# Fitting a nanobody to a family 2 glycosyl transferase

The site on this target, a family 2 glycosyl transferase from Bacillota, posed a problem of mixed chemistry. A helical stretch placed nonpolar side chains beside polar ones, and the neighbouring loops carried both acids and bases. A binder had to cover this surface while compensating the polar groups for any water it displaced.

The target sequence, possibly a single domain of the protein: MSRIQLLVAAVQQDTEELPSKMNIQSDAVIVNQCDRDLTEENDYTDRLGKSHVIKTINKAERGVGLSRNLALKNADHELLQFIDEDIVLDDGYTALMENEFDSHPEADMLLFNVKAVEGRQTYHNTDFARVTWKNYGRYPAYAIAARTAALKGINVKFSVLFGGGAKYSNGEDSLFLHDCLKKGLKIYRTGVSIGHEESDRPSTWFTGFNDKFFFDRGVLYHFLYGALAGAMSLRFLLVHRDEMCREKSVWQCYRLMKKGIRQGRLERL

The starting binder, a nanobody of 113 residues: EVQLVESGGGVVQPGGSLRLSCVASRITYRIVAMAWYRQTPGNQRDWLATILNNGNTIYADSVKGRFTVSRDNAKNTVYLQMNSLRPEDTALYYCRDQTRDYWGQGTLVTVSS

This is the structural model for those sequences.
Amino acid sequence: MSRIQLLVAAVQQDTEELPSKMNIQSDAVIVNQCDRDLTEENDYTDRLGKSHVIKTINKAERGVGLSRNLALKNADHELLQFIDEDIVLDDGYTALMENEFDSHPEADMLLFNVKAVEGRQTYHNTDFARVTWKNYGRYPAYAIAARTAALKGINVKFSVLFGGGAKYSNGEDSLFLHDCLKKGLKIYRTGVSIGHEESDRPSTWFTGFNDKFFFDRGVLYHFLYGALAGAMSLRFLLVHRDEMCREKSVWQCYRLMKKGIRQGRLERL
Amino acid sequence: EVQLVESGGGVVQPGGSLRLSCVASRITYRIVAMAWYRQTPGNQRDWLATILNNGNTIYADSVKGRFTVSRDNAKNTVYLQMNSLRPEDTALYYCRDQTRDYWGQGTLVTVSS
Repeated sequence: MSRIQLLVAAVQQDTEELPSKMNIQSDAVIVNQCDRDLTEENDYTDRLGKSHVIKTINKAERGVGLSRNLALKNADHELLQFIDEDIVLDDGYTALMENEFDSHPEADMLLFNVKAVEGRQTYHNTDFARVTWKNYGRYPAYAIAARTAALKGINVKFSVLFGGGAKYSNGEDSLFLHDCLKKGLKIYRTGVSIGHEESDRPSTWFTGFNDKFFFDRGVLYHFLYGALAGAMSLRFLLVHRDEMCREKSVWQCYRLMKKGIRQGRLERL
Repeated sequence: EVQLVESGGGVVQPGGSLRLSCVASRITYRIVAMAWYRQTPGNQRDWLATILNNGNTIYADSVKGRFTVSRDNAKNTVYLQMNSLRPEDTALYYCRDQTRDYWGQGTLVTVSS
């Protein structure tokens, strides 16, 4: 039994091939959203000849929040790492991650480097430092490792309203980290890399700065900022206007975000 | 702009030793983790060892006990001491900065009689 358990989110994958494709070298929970419901546990031998236990949960449903929540519910090892199906892990990642947690007993959660495909990278850590309200929002879920008992103990879940396969197109990772900080979880970043993203096809989950983008971000901002959502939306647009407000004016984008904020008041996480 | 330069490769007899060096230059940040890899023709790069900025070391099972990684923080240099070399250790050896994912060009080690 490894100290680290991967929590893998996957859609329509061949779960016999996936562990070797990802270079998994630890125990794992794989939630595979597909056309059937079936849970199984199997031994898997990694490329270094070591045996691991893979728990595969096939579910006839869609939604990344549902997937990650199910994986977290089934987490039972000392340490966990959320990871996506398209990430290839570095050899020895378990030893690297264990060393980081052992060297930093104050950390409940560590955000590791995972190199994204060109054009999709949102973060890069160069040091060990606290993650706070000022910088948590850049981190994707696949950067997240945590002490399992600490994370489960605060009873935080990924939103099922945001993210791939959900009603609103993104924000589930920011909401999760926001809620972890709100509950007092001690979150740090580390410069240690554990893998990279690999994709056979151009994949942009981002479809442009369109009406839906700003509306959905308004919904998100309601949950992140409450009464301050309007002010924070304006600040966001002014900071990013050169990139995001090319086809629509700042005012047009703001009106869309305000519609999203109003919709958020009708939603329940 | 960061450059990693390996050196110390060469030809050595079976049972011999070599010490490889990796010098990091043009560094504007603190390197958290440095790793050694090797590659034979037609194969993937194999991870060998990692040294962290706190001095902790981690080894692949295939080289544990024969290879030792160390560092000199003042020189921004990481070393790989290779003892009891075997013909199957013949490969191109790379260092890697795992903080920024930079690779050196490699240094060739040939173990033959």

All structures and binding outcomes here were computed, and none was checked by experiment. Residues are numbered sequentially along each chain, without an antibody numbering scheme. Each step edited the best design so far, called the template, and was judged against it.

## 1. R96S

For R96S, predicted binding to the target was lower. Arg96, in the binder's CDR3, had formed a salt bridge with the target's Asp90. Serine is neutral and much shorter, so it probably left that loop acid without its partner. The variant could not be placed reliably on the target, and the template kept arginine.

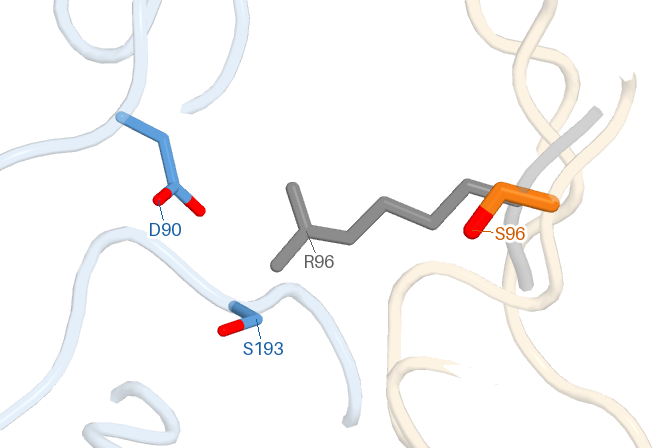
R96S, with the old side chain in gray, the new one in orange, and the target's Asp90 and Ser193 in blue. Dashes in these pictures mark polar contacts in a single prediction; some don't hold up in repeat predictions, and the text doesn't count them.

## 2. Q98H

The Q98H variant's engagement with the target likely faded, according to the prediction. Gln98 of CDR3 had made a hydrogen bond to the backbone of the target's Ser193. Histidine can also form hydrogen bonds, but its rigid ring may not have matched glutamine's reach. No dependable pose emerged to check this, and the edit was dropped.

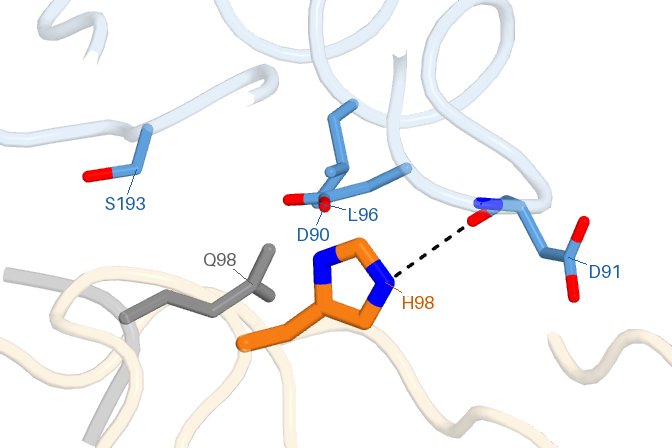
Q98H beside the target's Asp90, Asp91, Leu96 and Ser193.

## 3. I58R

The computed consequence of I58R was weakened binding. Ile58 in CDR2 had rested against Ala95 and Leu96 on the target's helix. Arginine would put a charge against these nonpolar side chains, a plausible cost, although the variant's placement was too uncertain to show it. Isoleucine stayed.

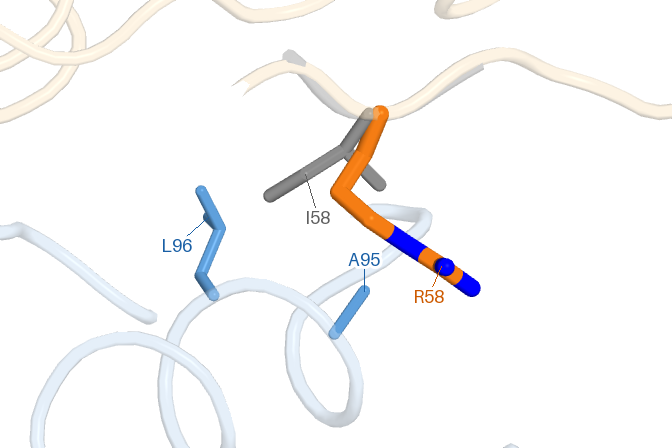
I58R laid onto the template's pose, with the target's Ala95 and Leu96.

## 4. D101L

The binder with D101L was predicted to underperform the template. Asp101 of CDR3 had lain against the target's Lys115 and formed a salt bridge with it. Leucine has a similar branched shape but no charge, which suggests that the charge pairing mattered. The variant had no convincing bound arrangement and was set aside.

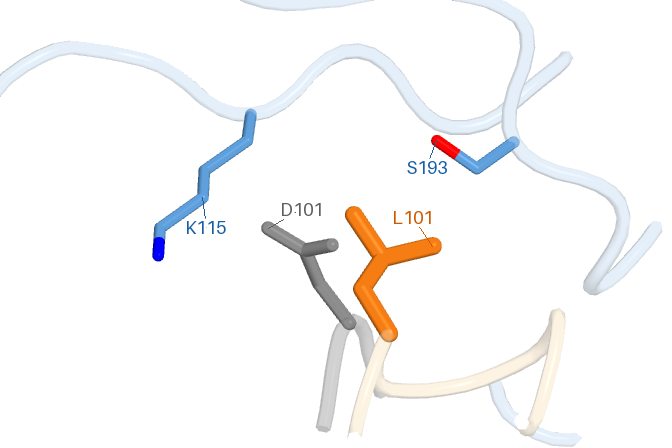
D101L with the target's Lys115 and Ser193.

## 5. L52P

The L52P variant's modelled affinity appeared lower than the template's. Leu52 in CDR2 had leaned on Asn99 of the target's helix. Proline reaches less far and restricts the backbone, so it may have lost that contact or distorted the loop. Without a trustworthy pose, these explanations could not be separated, and the template was unchanged.

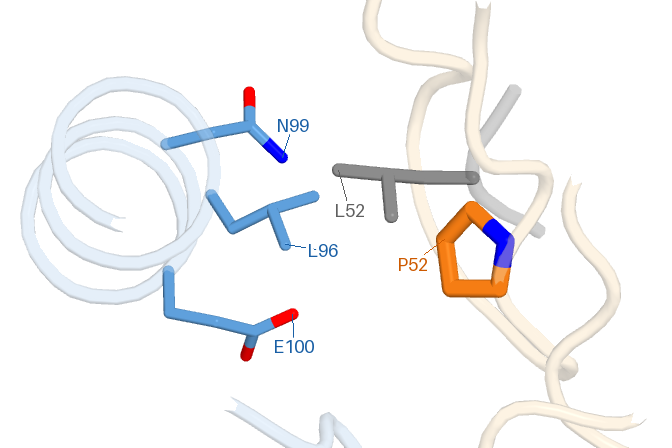
L52P near the target's Leu96, Asn99 and Glu100.

## 6. V32L

The edit V32L was made to the binder, and the predicted outcome was a decline in binding. Val32 in CDR1 had only grazed the target's Thr126, Gly191 and Val192, and the variant's position on the target was unresolved. Such light contacts did not explain the loss, though the longer leucine may have lacked room. The edit was discarded.

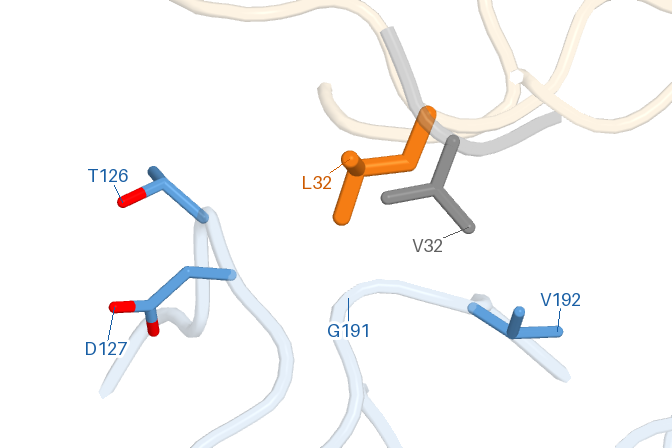
V32L with the target's Thr126, Asp127, Gly191 and Val192.

## 7. N56H

For N56H, computed binding was lower. Asn56 in CDR2 had sat just within reach of Asn99 and Ser103 on the target. A small amide may have suited these polar neighbours better than a bulkier ring, but the contacts were faint and the variant gave no reliable pose, so the cause remained unclear. Asparagine was retained.

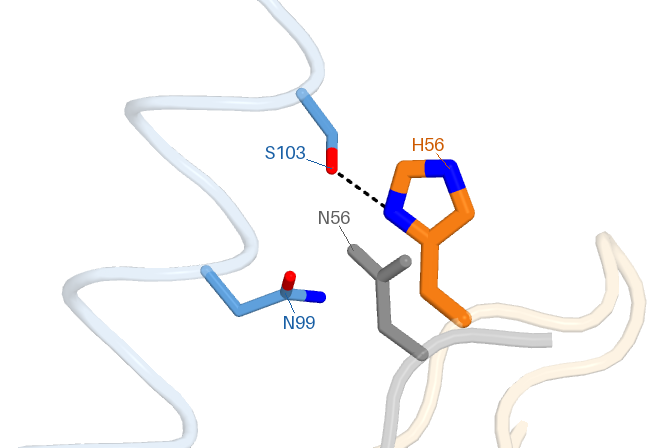
N56H beside the target's Asn99 and Ser103.

## 8. L52S

In the model, the L52S variant's hold on the target likely loosened. Serine offered little surface to replace the binder's Leu52 against the target's Asn99, and no well-defined complex emerged. Because serine lacks proline's backbone restriction, the two results at this position together pointed to lost side-chain bulk as a shared cause. The edit was not carried forward.

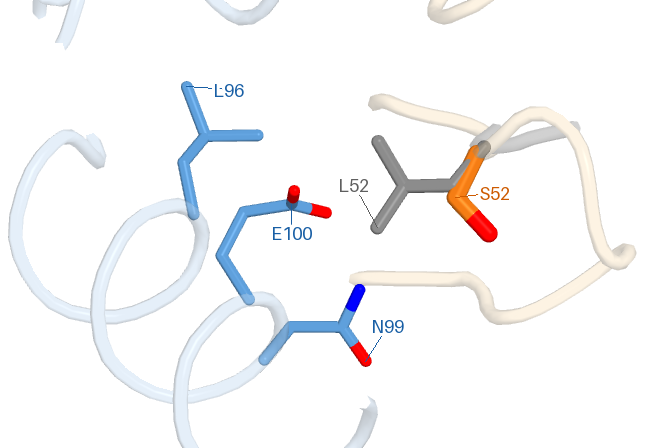
L52S superimposed on the template's pose, with the target's Leu96, Asn99 and Glu100.

## 9. R96K

The predicted consequence of R96K was weaker binding. Lysine kept the positive charge with which the binder's Arg96 had met the target's Asp90, yet the variant could not be positioned with confidence. Charge alone was apparently insufficient. Arginine is longer, and its flat guanidinium group can engage both oxygens of a carboxylate, which may explain the difference. The template kept it.

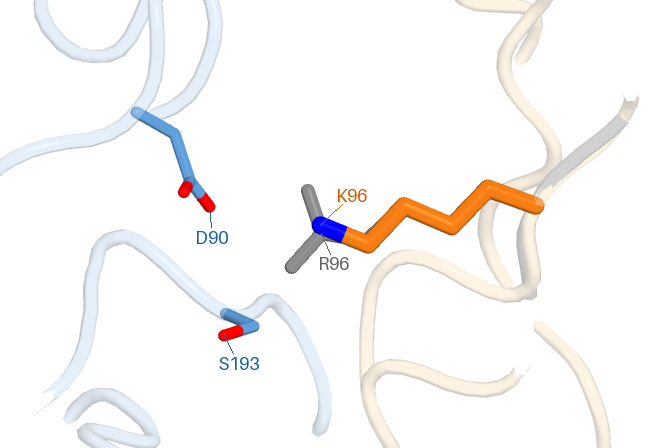
R96K laid onto the template's pose, with the target's Asp90 and Ser193.

## 10. R100W

The binder with R100W was predicted to outbind the template. Arg100 in CDR3 had hydrogen-bonded to the target's His124 and lain against both His124 and Thr126. Tryptophan gave up that hydrogen bond and settled against the target's Lys115, Gln121 and His124. Its broad ring probably suited these loops because even polar side chains offer methylene groups and flat faces for packing.

Elsewhere, the binder's Tyr29 gained contact with the target's Thr126. New hydrogen bonds joined the binder's Gln98 to the target's Asp90, and the backbone of the binder's Thr99 to the target's Asn113. Some of the benefit may therefore have come from a wider adjustment of the interface. This variant became the template.

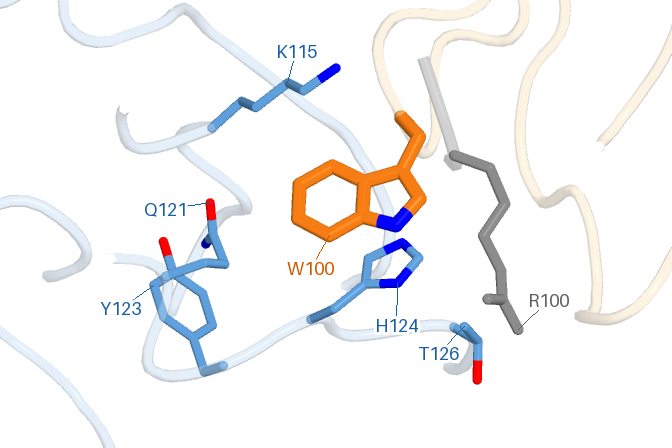
R100W among the target's Lys115, Gln121, Tyr123, His124 and Thr126.

## 11. L52F

The L52F variant's predicted affinity appeared far higher than that of the template carrying R100W. Where the binder's Leu52 had met the target's Asn99, phenylalanine also reached the target's Leu96 and Val192. The ring thus spanned nonpolar groups on the helix and an adjacent loop, probably burying more hydrophobic surface. This agreed with the declines for the smaller proline and serine.

The binder's Ile58 lost a contact that it had made in the template with the target's Asn99, apparently a minor cost. L52F was carried forward with R100W.

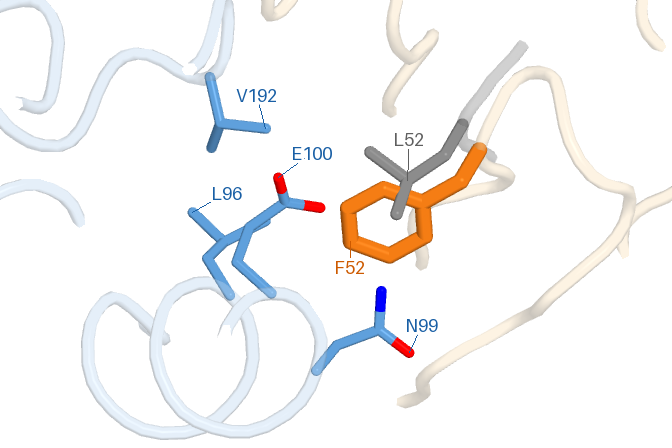
L52F with the target's Leu96, Asn99, Glu100 and Val192.

## 12. V32P

The binder received V32P, and the computed outcome was an improvement in binding. In the current template, Val32 of CDR1 had pressed against the target's Gly191 and Val192, whereas proline touched only Gly191. The binder's Trp100 gained contact with the target's Val114. Meanwhile, the binder's Gln98 lost its hydrogen bond to the target's Asp90, and the binder's Thr99 lost contact with the target's Thr126.

These exchanges did not clearly explain the gain. Proline may have steadied CDR1 in a suitable shape while taking up little room. The template now carried V32P+L52F+R100W.

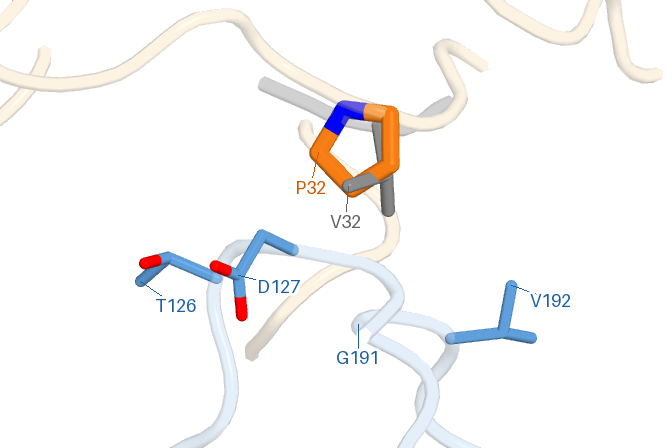
V32P near the target's Thr126, Asp127, Gly191 and Val192.

## 13. R96T

For R96T, predicted binding was far lower. Threonine, short and uncharged, could not reproduce the salt bridge between the binder's Arg96 and the target's Asp90, and no credible pose was found. As with serine and lysine, the loss of arginine's particular reach and geometry was the likely cause, and the gains elsewhere did not compensate. The edit was rejected.

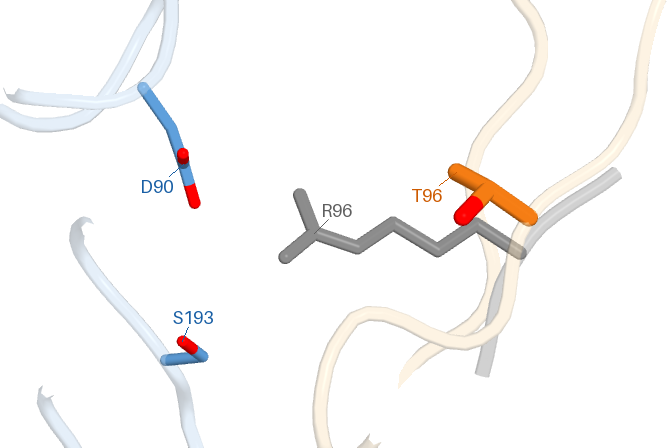
R96T beside the target's Asp90 and Ser193.

## 14. P32W

The P32W variant's engagement with the target was predicted to fade sharply. The binder's Pro32 had touched the target's Gly191. Tryptophan kept that contact, reached the target's Asp127, Phe128 and Val192, and hydrogen-bonded to the target's Glu100. However, the binder's Trp100 lost its contact with the target's Val114.

The large ring may have gained local contacts by disturbing the fit elsewhere, which illustrates why an edit has to be judged across the whole interface. Proline stayed.

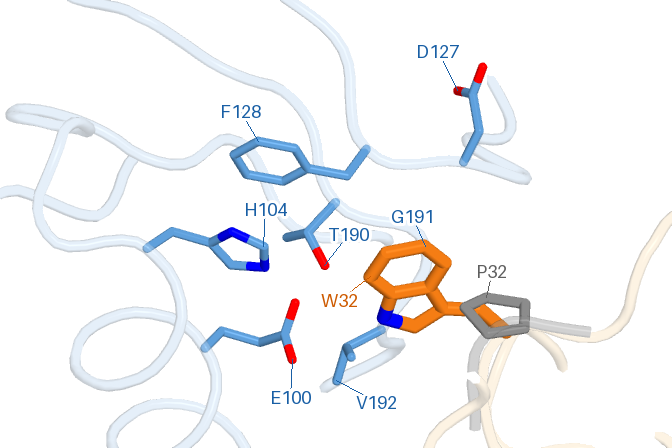
P32W with the target's Glu100, His104, Asp127, Phe128, Thr190, Gly191 and Val192.

## The resulting design

The best design overall was V32P+L52F+R100W. It was predicted to bind far better than the starting nanobody, and its interface was modelled with confidence.

Its sequence: EVQLVESGGGVVQPGGSLRLSCVASRITYRIPAMAWYRQTPGNQRDWLATIFNNGNTIYADSVKGRFTVSRDNAKNTVYLQMNSLRPEDTALYYCRDQTWDYWGQGTLVTVSS

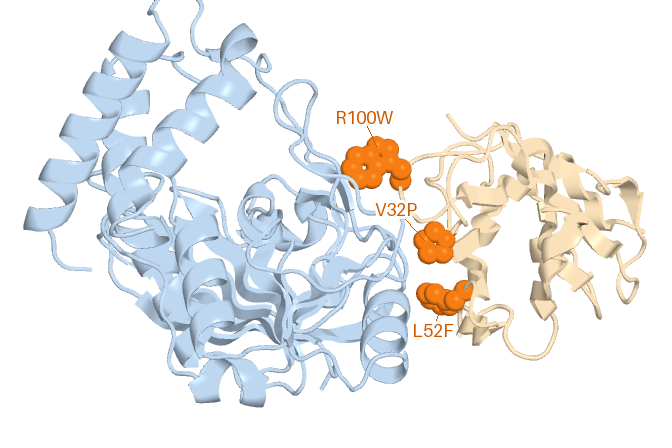
The whole final complex, with the target in pale blue, the binder in pale orange, and the side chains that differ from the start as orange spheres.

## What this target wants from a binder

The predictions favored specific polar partners in CDR3: Arg96 for the target's Asp90, Asp101 for the target's Lys115, and Gln98 for the backbone of the target's Ser193. Every replacement tried at these binder positions lowered predicted binding, even lysine for arginine.

They also favored aromatic rings at selected places. Phenylalanine at binder position 52 gave the largest predicted gain and, in the final design, covered the target's Leu96 and Asn99. Tryptophan at position 100 spread over the target's loops around Lys115 and His124. Along the target's helix, the binder's nonpolar Ile58 suited Ala95 and Leu96, while its Asn56 ended up hydrogen-bonded to the target's Asn99 and Ser103. At binder position 32, compact proline against the target's Gly191 fared best.

On this computed evidence, the binder should keep its CDR3 polar pairings and avoid small side chains at position 52, histidine at 56, arginine at 58, and larger residues such as leucine or tryptophan at 32.